Substitutions in a minibinder directed at an alphaproteobacterial heme-binding protein

The site on this heme-binding protein from Alphaproteobacteria mixes nonpolar side chains with serines, exposed backbone groups and charges of both signs. A binder has to cover the nonpolar surface while compensating any polar group that it takes away from water.

The target sequence is: MTELTIPSRKLTHDGVRRLIDAAVDKANELGVPVGIAIAGDGARIVGYLLMDGARPLAQESASAKAMTAASHRMPTHKIPYDVGMGLSVTTQGKVIPLRGGLPIVIDGHCVGGIGCGSGTGEEDEVIARAALAAIGAENPEA

The starting design, a helical minibinder of 91 residues, is: SKIEEEILKEFEEFLRVLGEDAGNDEKVIQEALKLMEQAMKAFKEGDFDKGVEILKQIVELLKENGFITNEDLEAAVIRKLGKLAYRFFHN

All structures and outcomes here are computed rather than measured, with the effect of each change inferred from a predicted complex. The binder meets the target mainly through its third and fourth helices. Every substitution is in the binder, and each mutant is compared with the template, the best design up to that point.

E71K underperforms the starting design by a wide margin in silico. The glutamate, at the beginning of helix 4, hydrogen-bonds to the backbone of target G121 but lies near the like charge of target D124. Lysine loses that bond and only grazes target L98. Its positive charge may be unwelcome near target K65 and R99.

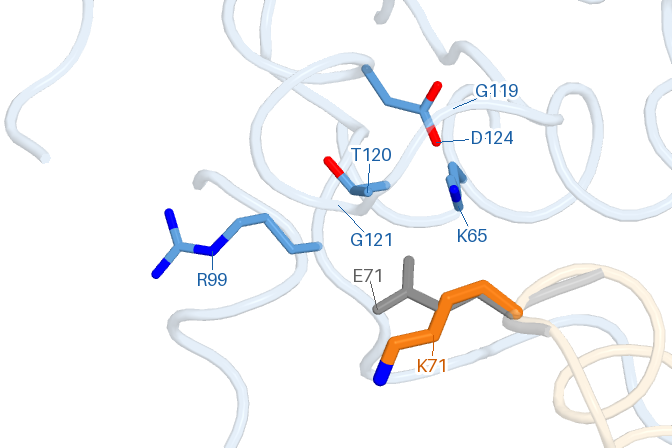
E71K, with the old side chain in gray, the new one in orange and target residues, including K65, R99, G121 and D124, in blue. Only one of the repeated predictions is pictured each time, with dashes for its possible hydrogen bonds; the text counts only contacts that most of the models share.

F67W is expected to leave affinity about the same. Neither aromatic residue at this loop position makes a lasting contact with the target, which probably explains the indifference.

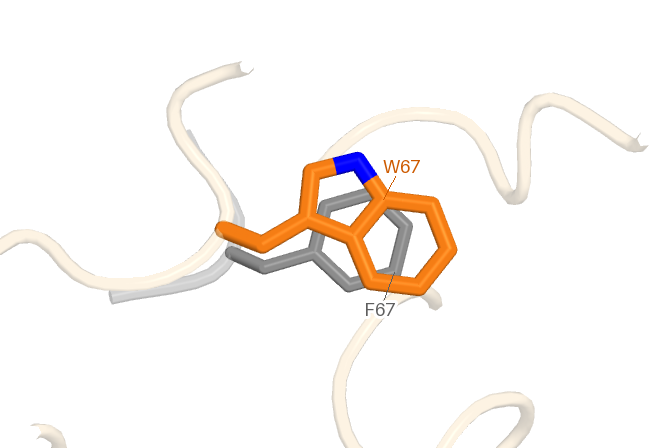
F67W, with no target residue near enough to be drawn.

N70W is expected to reduce affinity greatly. The asparagine, in the loop before helix 4, rests against target R55. With tryptophan the binder cannot be placed reliably, so poor accommodation of the large ring is only a conjecture.

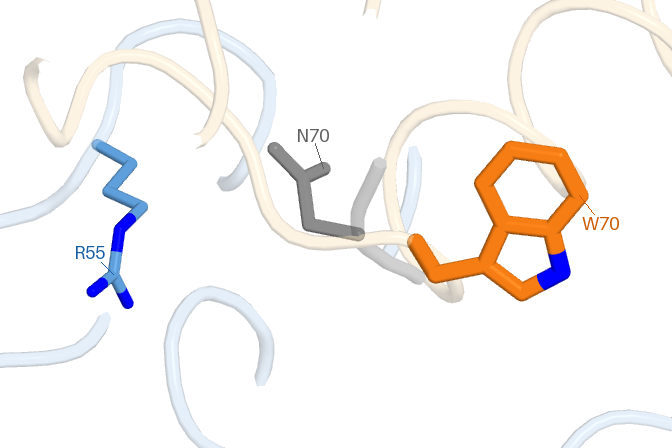
N70W beside target R55.

The D72Y mutant is expected to be a weaker binder. On helix 4, the aspartate forms a salt bridge with target R55 and hydrogen bonds with target S61 and the S118 backbone. Tyrosine hydrogen-bonds to R55 but gives up the charge pairing and both other bonds, and binder N70 loses contact with R55. The ring seems a poor substitute for a compact side chain here.

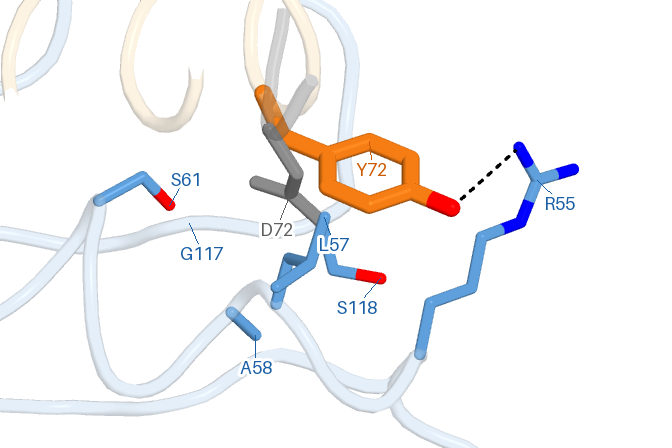
D72Y among target R55, L57, A58, S61 and S118.

R79K, midway along helix 4, matches the template in silico. Lysine still lies against target G93 and I96 but lacks the arginine's salt bridge to target E60 and its backbone hydrogen bonds. Those polar contacts therefore appear to contribute little.

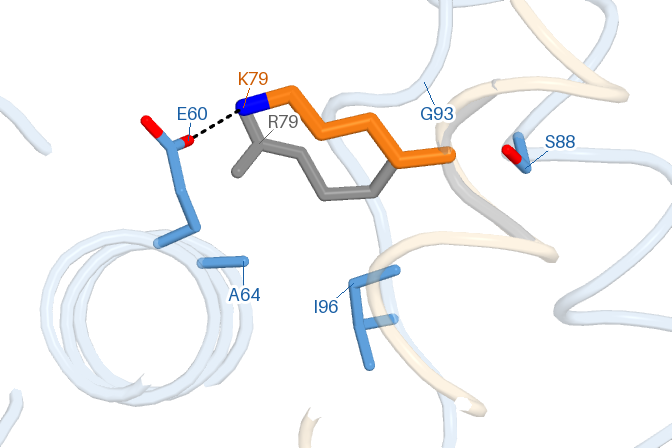
R79K with target E60, G93 and I96.

With G82I, a far weaker binder is expected. This glycine in helix 4 lightly brushes target S88, V89, Q92 and G93, and the mutant yields no dependable complex. The helix probably passes too close to the target to leave room for a branched side chain.

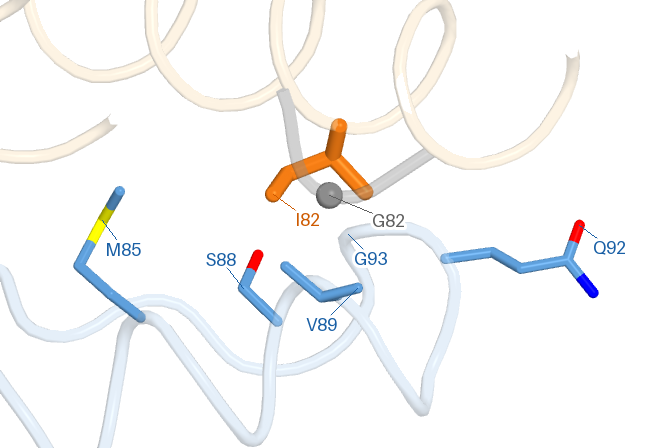
G82I facing target S88, V89, Q92 and G93.

Together, E74D and R79K underperform in silico. On helix 4, E74 hydrogen-bonds to target Y81 and lies against both it and target L98, whereas the shorter aspartate reaches only L98. The lysine here keeps the salt bridge to target E60. Since R79K alone is neutral, the lost reach at position 74 is the likelier cause.

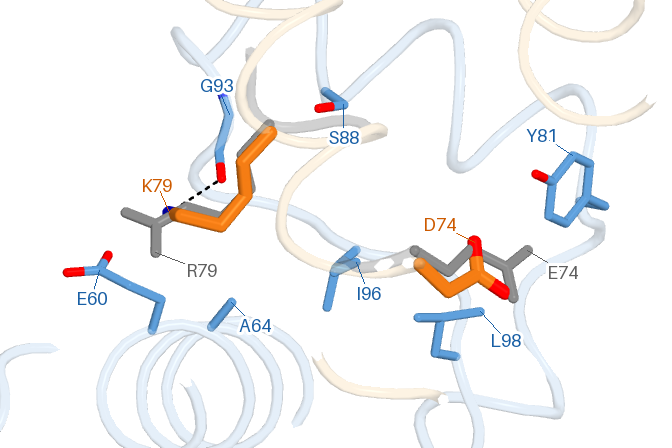
E74D and R79K with target E60, Y81, G93 and L98.

Combining D72Q with E74W is expected to reduce affinity sharply. Glutamine touches target A58 and S118 but makes none of the aspartate's polar bonds, while tryptophan retains the contacts with target Y81 and L98. Either the missing bonds or the added bulk could be responsible.

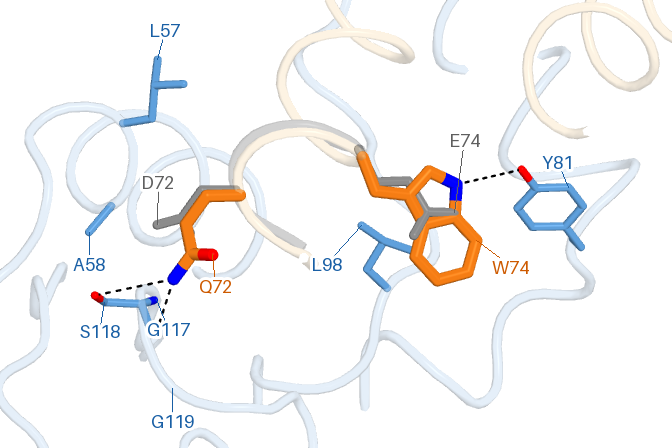
D72Q and E74W with target A58, Y81, L98 and S118.

E71G performs on a par with the template in silico. Glycine gives up the hydrogen bond to target G121 but also removes the negative charge near target D124, and the two effects may cancel.

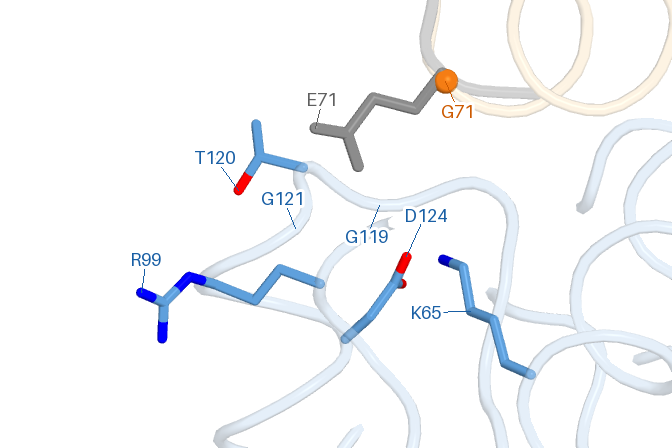
E71G near target K65, G121 and D124.

For Y86F, late in helix 4, expected affinity is essentially unchanged. Phenylalanine stays against target T90 and Q92, although contact with target V89 lapses. The tyrosine hydroxyl appears dispensable.

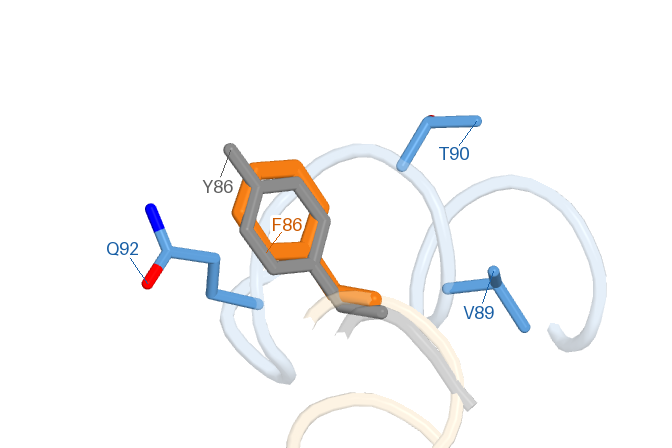
Y86F with target V89, T90 and Q92.

E71Q is expected to enhance affinity. In place of the bond to target G121, glutamine hydrogen-bonds to target K65 and the R99 backbone and rests on target L98. A neutral amide plausibly avoids repulsion from target D124 while still making polar contacts, which neither glycine nor lysine achieves here. This mutant replaces the starting design as the template.

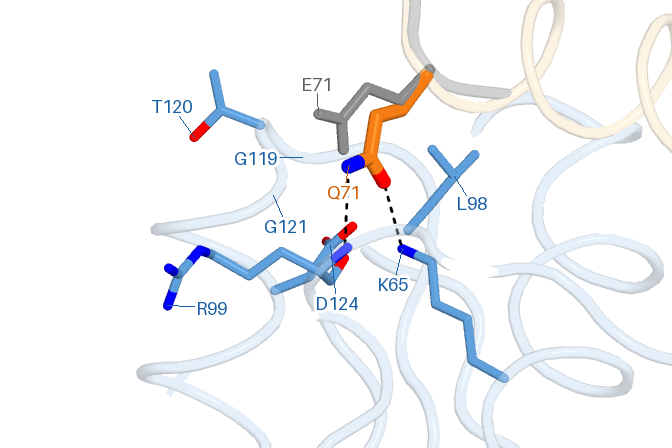
E71Q among target K65, L98, R99, G121 and D124.

The pair D72V and Y86N is level with the new template in silico. Valine trades the aspartate's salt bridge and hydrogen bonds for packing against target R55, L57, A58 and S118. Asparagine leaves target T90, stays against Q92 and hydrogen-bonds to the V89 backbone. A charge at binder position 72 thus seems not to be essential, though one substitution could be offsetting the other.

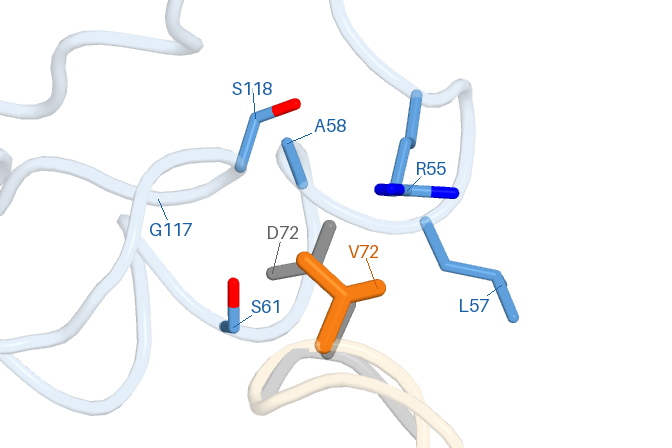
D72V with target R55, L57, A58 and S118.

L73W makes no appreciable difference in silico. Both leucine and tryptophan lean from helix 4 onto target L57, and the larger ring finds no additional partner.

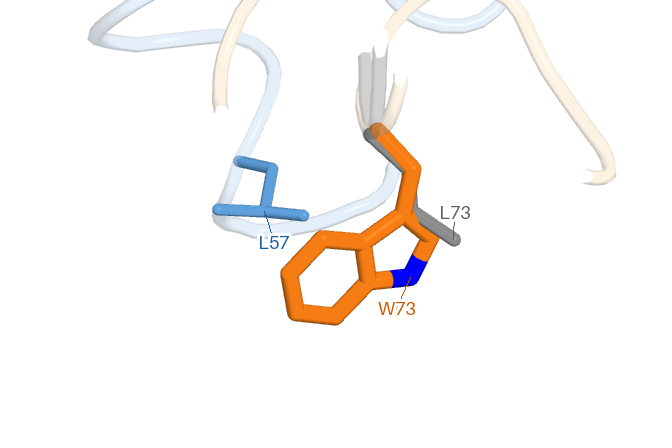
L73W beside target L57.

A mutant carrying D72Q and E74Y is expected to bind much more weakly. It replaces both acidic residues that bond to target R55, S61, S118 and Y81. The modelled complex is too uncertain to show what the new side chains do.

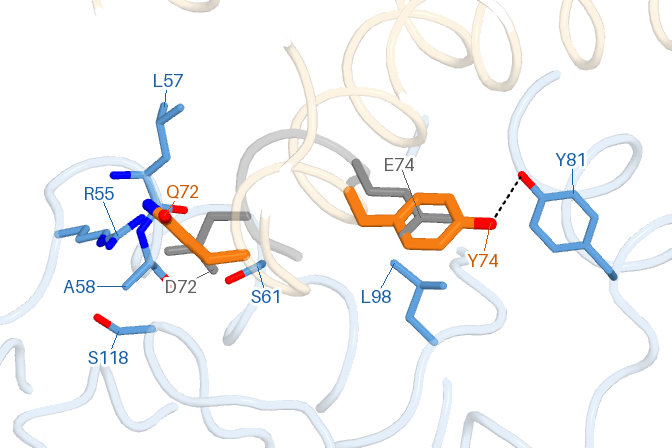
D72Q and E74Y with target R55, S61, Y81 and L98.

D72I with E74Y underperforms severely in silico, again without a trustworthy binding geometry. Every mutant with an aromatic residue at position 74 fares badly, and the tolerance of valine at 72 casts some suspicion on the ring. Each also changes D72, however, so the cause is not isolated.

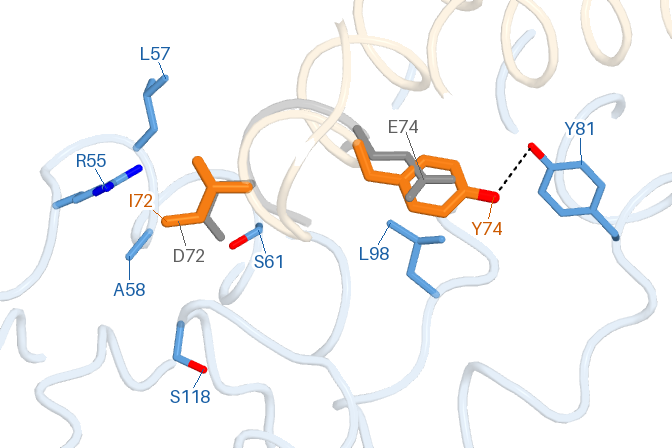
D72I and E74Y with target R55, S61, Y81 and L98.

A75M combined with Y86F is expected to reduce affinity. The alanine on helix 4 sits against target S61, and methionine extends to target E60 and I96 as well. Meanwhile, binder Q71 loses its bond to target R99, and binder E74 its packing against target Y81. Phenylalanine keeps the tyrosine's contacts and is neutral alone in the earlier template, so the methionine probably disturbs the seating of the helix.

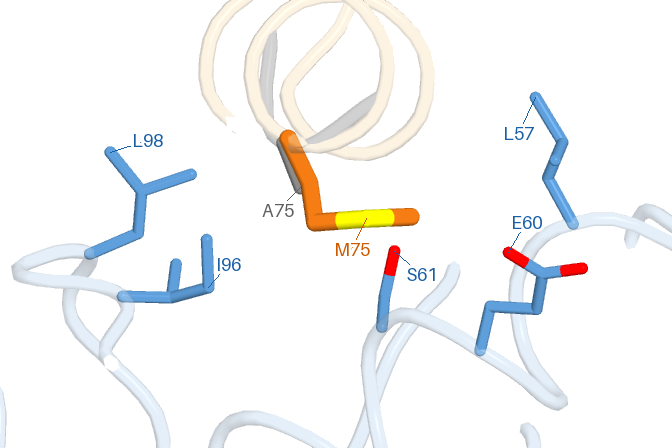
A75M with target E60, S61 and I96.

The double mutant R79I and F89I outperforms the template in silico. I79 lies against target E60 and G93 without the arginine's salt bridge or hydrogen bond, and I89, near the end of helix 4, scarcely reaches target V89, on which the phenylalanine rests. Some packing against target Y81 and M85 is also lost. The contacts do not explain the gain, and neither substitution can be credited alone. Both pass into the template.

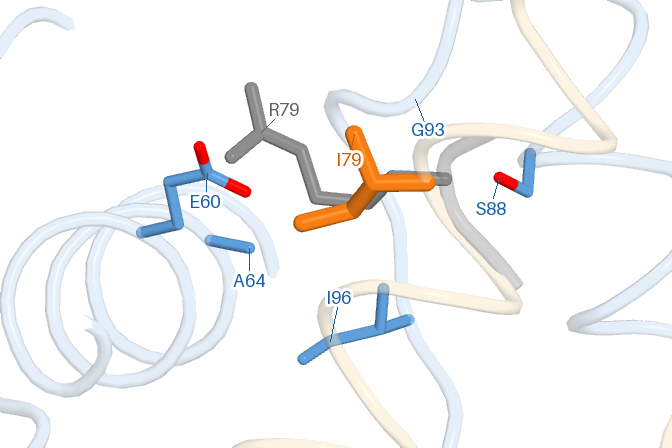
R79I with target E60, G93 and I96.

K56V is expected to give a stronger binder. The lysine, on helix 3, touches target Y81, whereas valine meets both Y81 and M85. Binder L55 and E74 regain their packing against target M85 and Y81, respectively, and binder L81 now reaches M85 too. A short nonpolar side chain plausibly lets both helices settle around this hydrophobic patch. The substitution is retained.

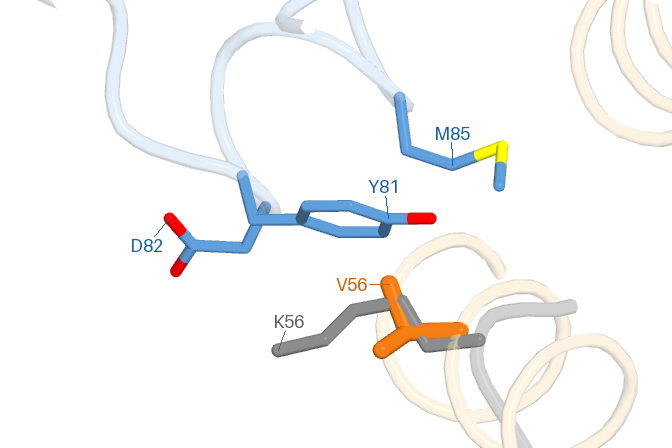
K56V with target Y81, D82 and M85.

The best design overall carries K56V, E71Q, R79I and F89I. It far outperforms the starting design in silico, and its interface is predicted with confidence.

Its sequence is: SKIEEEILKEFEEFLRVLGEDAGNDEKVIQEALKLMEQAMKAFKEGDFDKGVEILVQIVELLKENGFITNQDLEAAVIIKLGKLAYRFIHN

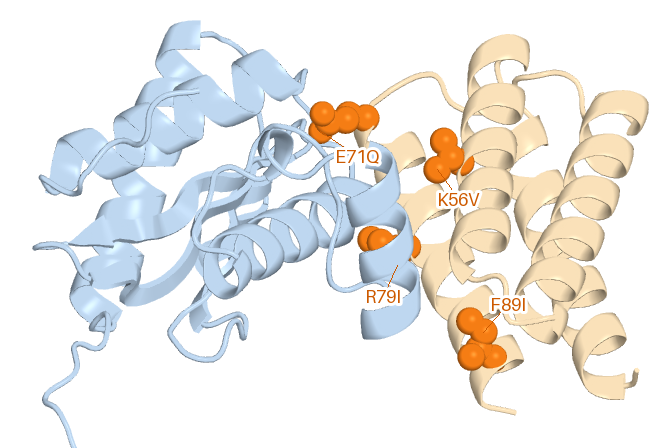
The whole final complex, with the target in pale blue, the binder in pale orange and the side chains that differ from the start as orange spheres.

The predictions favor a binder that covers target Y81, M85, G86 and V89 with a largely nonpolar face, supplied here by F48, V52, L55, V56, I78, L81, A85 and Y86, although most of these positions are not varied. At the beginning of helix 4 they favor a neutral amide at 71 for target K65 and R99, a compact residue such as aspartate at 72 for target R55 and S61, and a glutamate at 74 long enough to reach target Y81. Binder position 79 needs no salt bridge and accepts isoleucine, at least alongside I89, while 67, 73 and 86 tolerate the replacements tried.

Small residues appear to suit binder positions 75 and 82, where the helix runs close to the target. The predictions disfavor lysine at 71, large rings at 70 or 72, and an aromatic residue at 74 combined with loss of D72.